The target was a 2Fe-2S ferredoxin-type domain-containing protein from Naegleria.

Target sequence: MSQLKTVLIKTSLKTLQVPVGSNLRQVLLENDIPLYNGNTQTFNCGGRGVCGTCAVQVKSNVDGGLSNTKLMKRTLGEEIRLKLPPHDLNQDIRLACQCTVEEDIEVQKFDGVCGHKYEKKVW

Starting minibinder sequence: QSIEDLSKKELLEIIEDMYKDIKDMIKNFLEKNKEPSKDTLKDVIEDAGFNDKAFKKAIRELQQ

The predicted pose of the binder on its target:
């Protein structure tokens, strides 16, 4: 009768099926995706949206890239933090801890403590 | 709510709080990891800009 709706999170490492509304940081960590580069694995803000170390590239994987702008809306704190160094909003960057997954997405992680070295993918 | 809805004072307060939290986080990391690698220090301080000079510059460059 009532079933949890799920969405897909595609990464180069594996595809996750998670409940709609899942916190991206949480489900990546729970599924052994190496979200944090280097020492930020043990040194980060724990999902408060402050340090920027959970930054990933997120693109919609629904209808050839169409997205509901309301579905993937940034929190105010995320919006402010991503305007500070070293992030570049033109790279479709999201803070995973501030991202509520409401649709199928693809996620990529760039090098650097804040995923900010866009010339090199870690995954 | 968007950044454009904030007064200059409100935006600065949020940024200063973020900056303080980042500084506290780095301080705690250094206290727990007495010998961080040189690569980690370079990435945090120089490449990512987690230092006082870079934060003050970023604050000045934001539209206030």
């Amino acid at each position: 009768m009532s079933q949890l709706k799920t969405v897909l999170i595609k990464t180069s490492l594996k595809t996750l099926q998670v409940p709609v509304g899942s916190n991206l940081r949480q489900v990546l960590l729970e599924n052994d995706i190496p979200l944090y580069n280097g020492n930020t694995q043990t040194f980060n803000c724990g999902g408060r949206g402050v340090c920027g170390t959970c930054a990933v590239q997120v693109k919609s994987n629904v209808d050839g890239g169409l997205s509901n702008t309301k579905l993937m809306k940034r929190t105010l704190g995320e919006e402010i933090r991503l305007k500070l160094p070293p992030h570049d909003l033109n790279q479709d960057i999201r803070l995973a801890c501030q991202c509520t997954v409401e649709e199928d997405i693809e996620v990529q992680k760039f090098d650097g403590v804040c995923g900010h070295k866009y010339e090199k993918k870690v995954w | 709510q968007s950044i454009e809805d904030l007064s200059k004072k409100e935006l600065l307060e949020i940024i200063e709080d973020m900056y303080k939290d980042i500084k506290d986080m780095i301080k705690n990391f250094l206290e727990k990891n007495k010998e961080p690698s040189k690569d980690t220090l370079k990435d945090v301080i120089e490449d990512a800009g987690f230092n006082d000079k870079a934060f003050k510059k970023a604050i000045r460059e934001l539209q206030q």

Nothing here was measured: the structures were modelled, and every effect on binding was a computational judgment of the predicted interface.

The first variant, Ile3Glu, was predicted to be very harmful. In the binder's opening loop, Ile3 had rested against the target's Glu79, Ile80 and Lys83, and with glutamate there, no reliable binding pose emerged. The swap probably removed useful nonpolar packing while bringing a negative charge close to Glu79. The starting design remained the baseline.

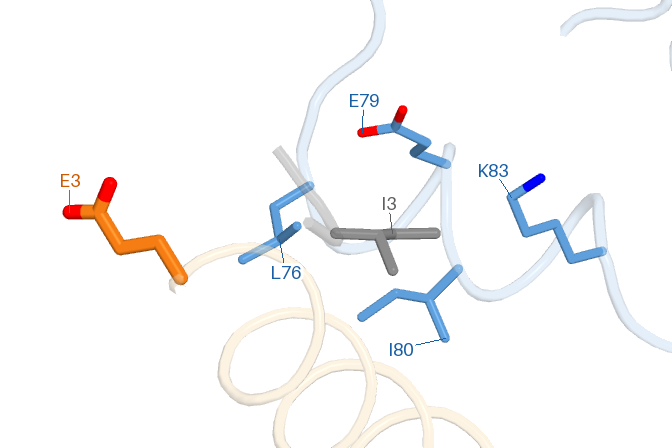
Ile3Glu is laid onto the earlier design's pose, with the old side chain in gray, the new one in orange, and target Leu76, Glu79, Ile80 and Lys83 in blue. Each close-up shows one of several predicted models, with close polar atoms joined by dashes; some don't hold up in repeat predictions, and the text doesn't count them.

With Asn51Gln, in the binder's second helix, computed binding went up. Asparagine had made no consistent contact, whereas glutamine, one methylene longer, hydrogen-bonded to the target's Arg81 and to the backbone of its Cys51. The extra reach seemed to put the amide within range of partners. The pose also shifted, and among other changes binder Asp43 left target Val113 for Asn39, so the benefit may not have been purely local. This variant became the baseline.

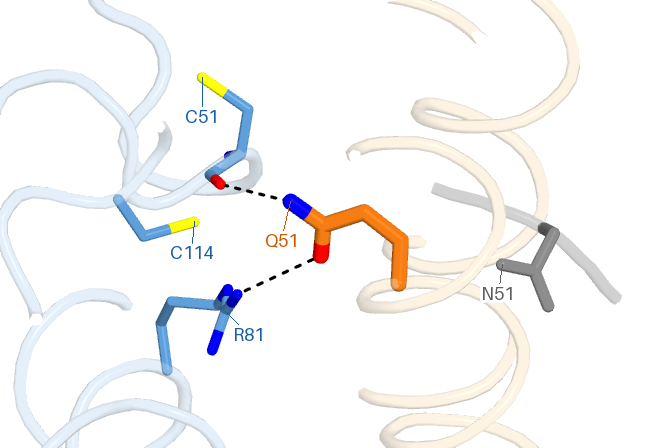
Asn51Gln is shown with target Cys51, Arg81 and Cys114, the old binder laid onto the new pose.

Gln1Tyr, at the binder's N-terminus, gave a poorer predicted binder. Both side chains only grazed target Leu76, so the ring found no new packing. Binder Asp43 even gained a hydrogen bond to the backbone of target Asn39, and the contacts left the decline unexplained. Gln1 stayed.

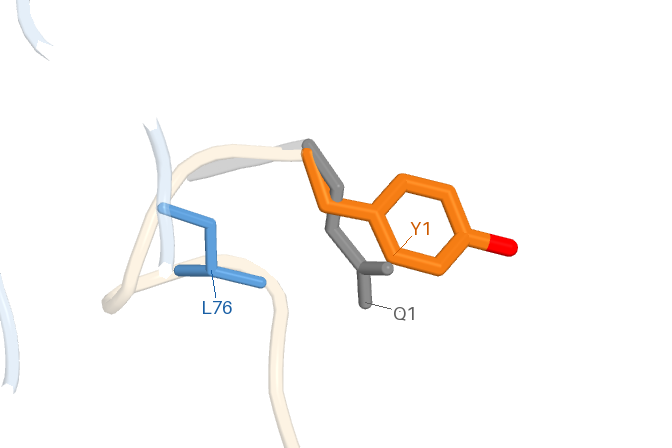
Gln1Tyr is shown beside target Leu76.

Asp43Glu, in the second helix, was predicted to be harmless, though no improvement. Aspartate had hydrogen-bonded to target Asn39 and packed against it. Glutamate kept a hydrogen bond to that side chain and reached its backbone as well, but gave up the packing. Either carboxylate apparently suited this polar spot, and the baseline kept aspartate.

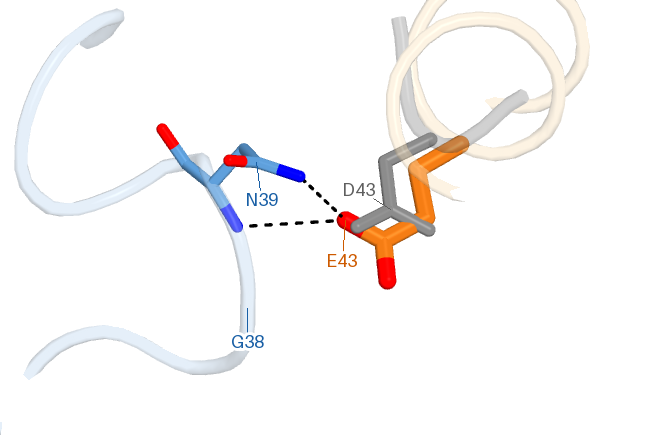
Asp43Glu is shown with target Gly38 and Asn39.

At the same position, Asp43Tyr was predicted to destabilize the complex. The tyrosine lay against target Val113 and abandoned Asn39. Taken with the glutamate result, this suggested that a polar link to Asn39 was worth more here than a ring on a nearby nonpolar surface. The swap was dropped.

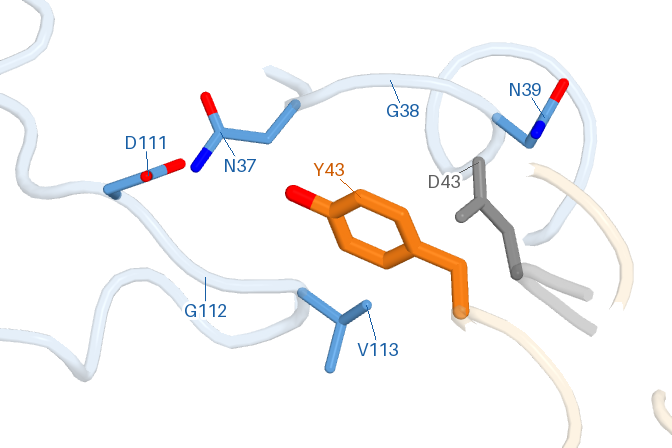
Asp43Tyr is shown among target Asn37, Gly38, Asn39 and Val113.

The modelled interaction got weaker with Phe50Glu, also in the second helix. Neither residue held a lasting contact with the target in this pose, so there was no direct explanation, although binder Asp43 did lose its packing on target Asn39. A carboxylate may have been unwelcome near the nonpolar target Val113. Phenylalanine was retained.

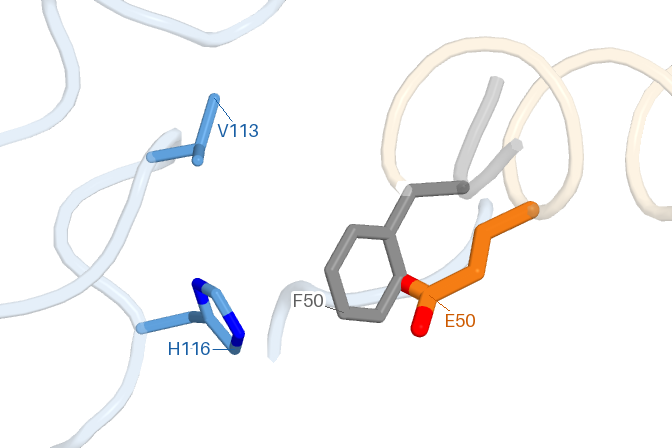
Phe50Glu is shown near target Val113 and His116.

Back in the opening loop, Ser2Gln left computed binding essentially unchanged. Serine had brushed the target's Leu76 and Glu79, and glutamine brushed only Leu76. A hydrogen bond from the backbone of binder Ile3 to target Glu79 disappeared at no evident cost, suggesting that this bond mattered little. The baseline stood.

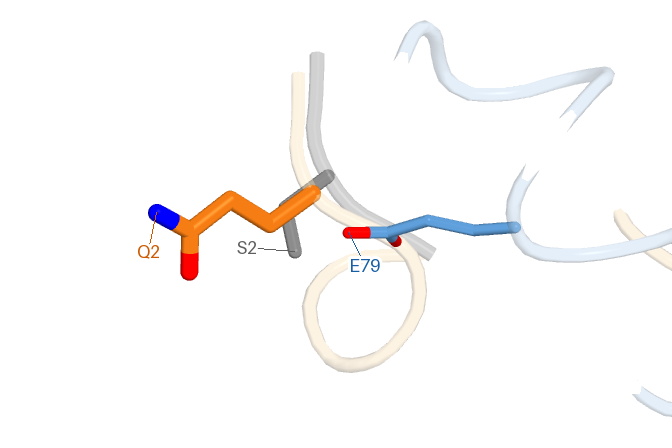
Ser2Gln is shown next to target Glu79.

Ala54Thr sent computed binding sharply down. The alanine, in the second helix, had sat against target Pro85, and the threonine variant could not be placed on the target with confidence. A likely reading was that there was room for a methyl group and little more. Threonine also branches close to the backbone, which tends to suit helices poorly. Ala54 was kept.

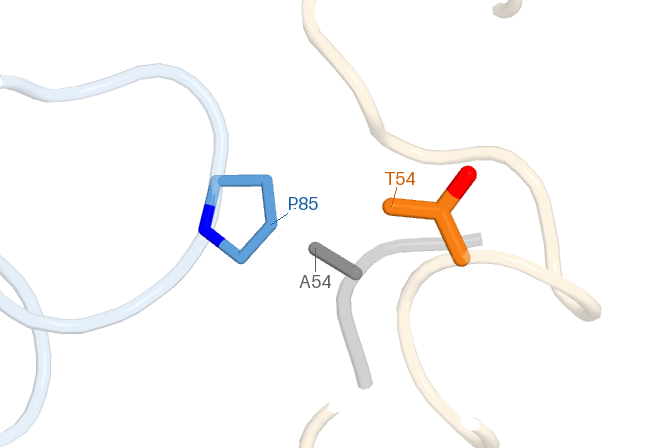
Ala54Thr is shown with target Pro85.

Asp47Tyr, on the same helix, was predicted to be helpful. Aspartate had touched only target Phe43. Tyrosine kept that contact, extended across the target's Cys51, Val113 and Cys114, and hydrogen-bonded to the Cys51 backbone. Meanwhile binder Gln51 lost its own bond to that backbone, and binder Phe50 settled against target Cys114. A short, charged side chain had apparently been a poor match for this largely nonpolar patch, which a longer one could cover. The variant became the new baseline.

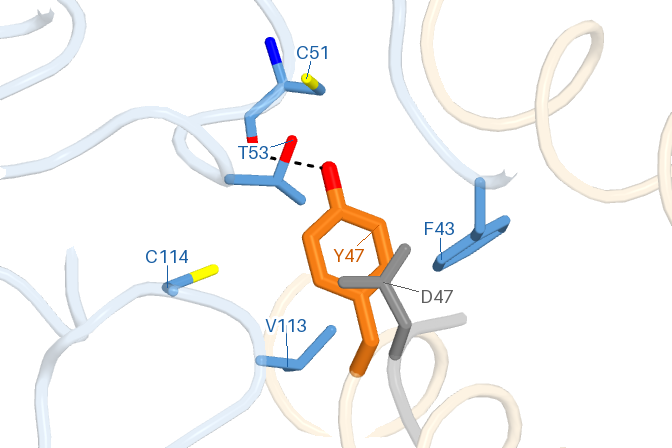
Asp47Tyr is shown with target Phe43, Cys51, Thr53, Val113 and Cys114.

In the binder's first helix, Met25Tyr made a far poorer predicted binder. Methionine had nestled among the target's Phe43, Asn44, Cys45 and Cys51. Tyrosine still touched Phe43 and Asn44 and added a hydrogen bond to the Phe43 backbone, but lost both cysteines. Along the helix, binder Met18 and Phe29 came away from target Gly77 and Thr42, respectively. The flexible methionine probably fitted a contour that a rigid ring could not, and it stayed.

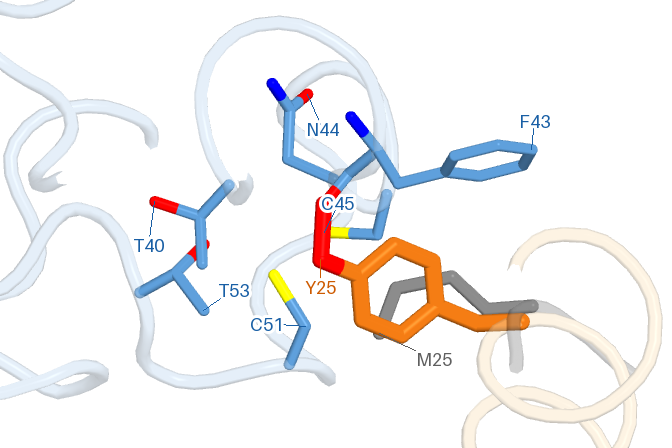
Met25Tyr is shown with target Phe43, Asn44, Cys45 and Cys51.

Tyr47Lys was predicted to be roughly neutral. Lysine gave up the tyrosine's contacts with target Cys51 and Cys114, but still packed on Phe43 and Val113, and it hydrogen-bonded to the backbone of the target's Asn37 and Thr40. Binder Asp43 also gained backbone partners in that stretch. So an aromatic ring did not seem essential. What tyrosine and lysine shared, and aspartate lacked, was a long nonpolar portion and the absence of negative charge. Tyrosine remained in the baseline.

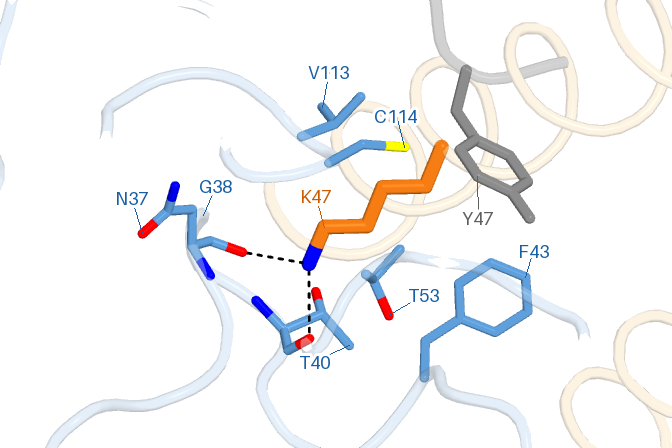
Tyr47Lys is shown with target Asn37, Thr40, Phe43, Val113 and Cys114.

The modelled interaction was about as strong after Asp21Glu, in the first helix. Both acids formed a salt bridge with target Arg48 and lay against Val50, and glutamate added some packing on the arginine. With the charge pairing preserved, length seemed to matter little. Asp21 was left in place.

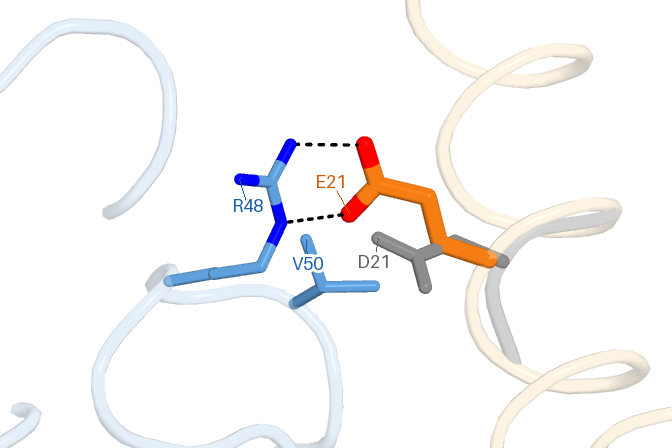
Asp21Glu is shown with target Arg48 and Val50.

Phe50Met was predicted to stabilize the complex. In this baseline, the phenylalanine was packed against the target's Pro86, Val113 and Cys114. Methionine kept Pro86 and exchanged the others for His116, while far away binder Ile3 regained contact with target Glu79. The gain may therefore have come from fit more than coverage. Given the earlier glutamate result, the position appeared to prefer a side chain that was nonpolar as well as flexible. This swap was carried into the baseline.

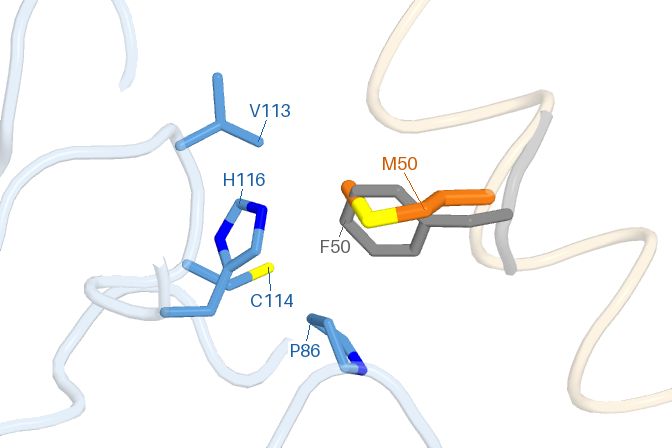
Phe50Met is shown with target Pro86, Val113, Cys114 and His116.

Ser2His made no appreciable difference to computed binding. Serine had skimmed target Leu76, and histidine skimmed both Leu76 and Glu79. Binder Ile3 and Met50 lost their respective contacts with target Glu79 and His116, which cast some doubt on the importance of either. Like glutamine before it, histidine suggested a tolerant position at the edge of the interface. Serine stayed.

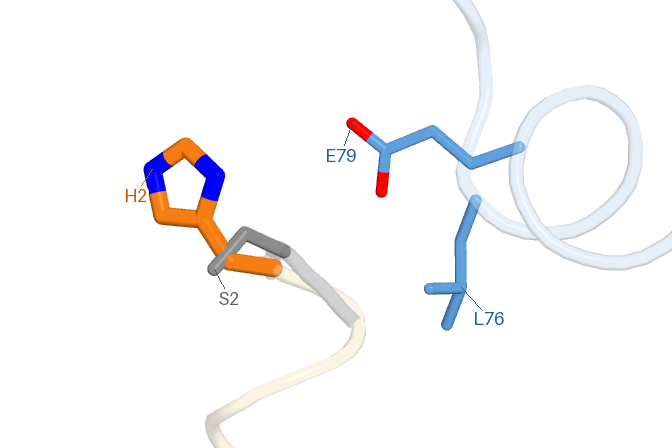
Ser2His is shown near target Leu76 and Glu79.

With Phe55Ile, in the second helix, the modelled interaction got much weaker. The phenylalanine had packed against the target's Arg81 and Leu84, while isoleucine hardly reached Leu84. Contacts loosened elsewhere too: binder Ile15 lost target Ile80, binder Met18 traded target Gly77 for Arg81, and binder Tyr47 lost target Thr53. Being nonpolar was evidently not enough, and the ring's size and shape may have helped seat both helices. Phe55 was retained.

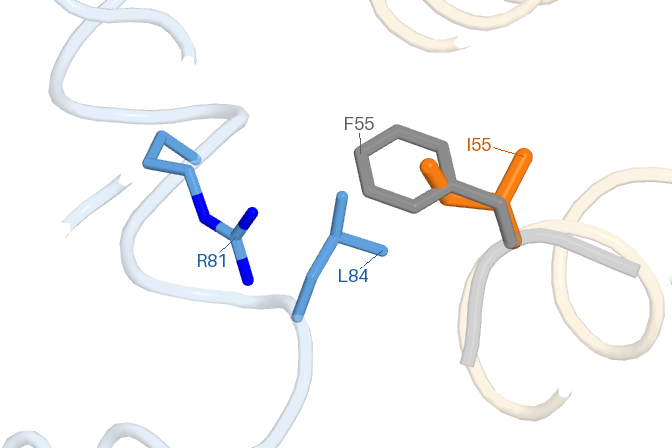
Phe55Ile is shown with target Arg81 and Leu84.

Gln51Tyr was predicted to destabilize the complex severely. Glutamine's hydrogen bond to target Arg81 vanished, and tyrosine established no stable contact in return. With asparagine apparently too short and tyrosine perhaps too bulky or stiff, glutamine seemed to offer the reach and polarity that suited this site. The baseline did not change.

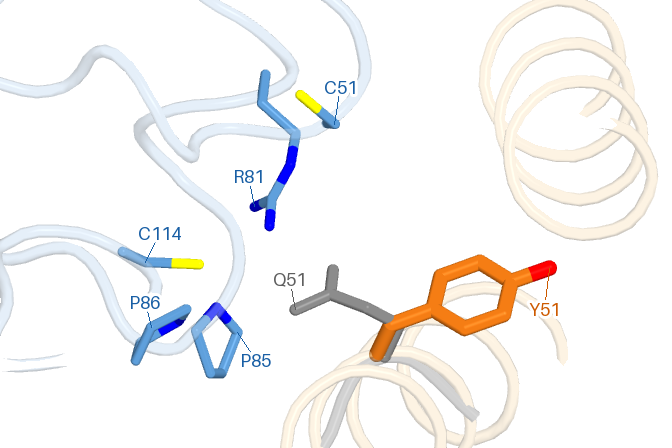
Gln51Tyr is shown with target Cys51, Arg81, Pro85, Pro86 and Cys114.

The best design overall thus carried Asn51Gln, Asp47Tyr and Phe50Met, all in the second helix. It was a far better predicted binder than the starting design, and its interface was modelled with confidence.

Final sequence: QSIEDLSKKELLEIIEDMYKDIKDMIKNFLEKNKEPSKDTLKDVIEYAGMQDKAFKKAIRELQQ

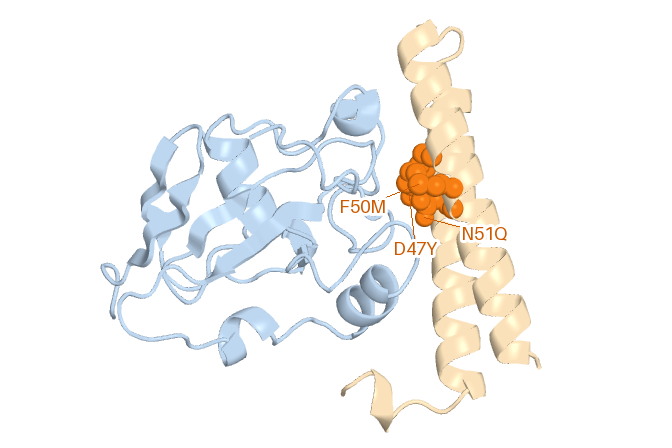
The whole final complex is shown with the target in pale blue, the binder in pale orange, and the side chains that differ from the start as orange spheres.

So what did this target want from a binder? The predictions favored well-fitted nonpolar packing, supported by selected polar contacts. On the binder, that meant isoleucine at position 3 against target Ile80 and its neighbors, and flexible methionine at 25 against target Phe43, Cys45 and Cys51. It also meant a small alanine at 54 against target Pro85, and a phenylalanine ring at 55 against target Arg81 and Leu84. Binder position 47 did best with a long side chain, tyrosine or lysine, spanning target Phe43 and Val113, and position 50 with methionine beside target Pro86. Binder Leu11, Ile14, Ile15, Met18 and Ile22 together covered target Ile80 and Val50, though they were never swapped.

Among polar contacts, the predictions favored glutamine at binder position 51, reaching target Arg81. They accepted either acid at 43, facing target Asn39, and at 21, facing target Arg48, although only acids were tried at 21. Position 2 tolerated each swap it received.

The things to avoid, by these predictions, were acids at binder positions 3, 47 and 50, tyrosine at 1, 25, 43 and 51, threonine at 54, and isoleucine at 55. Extra bulk or a new hydrogen bond was no guarantee of better computed binding, which seemed to depend on each side chain matching the shape and chemistry of the surface it faced.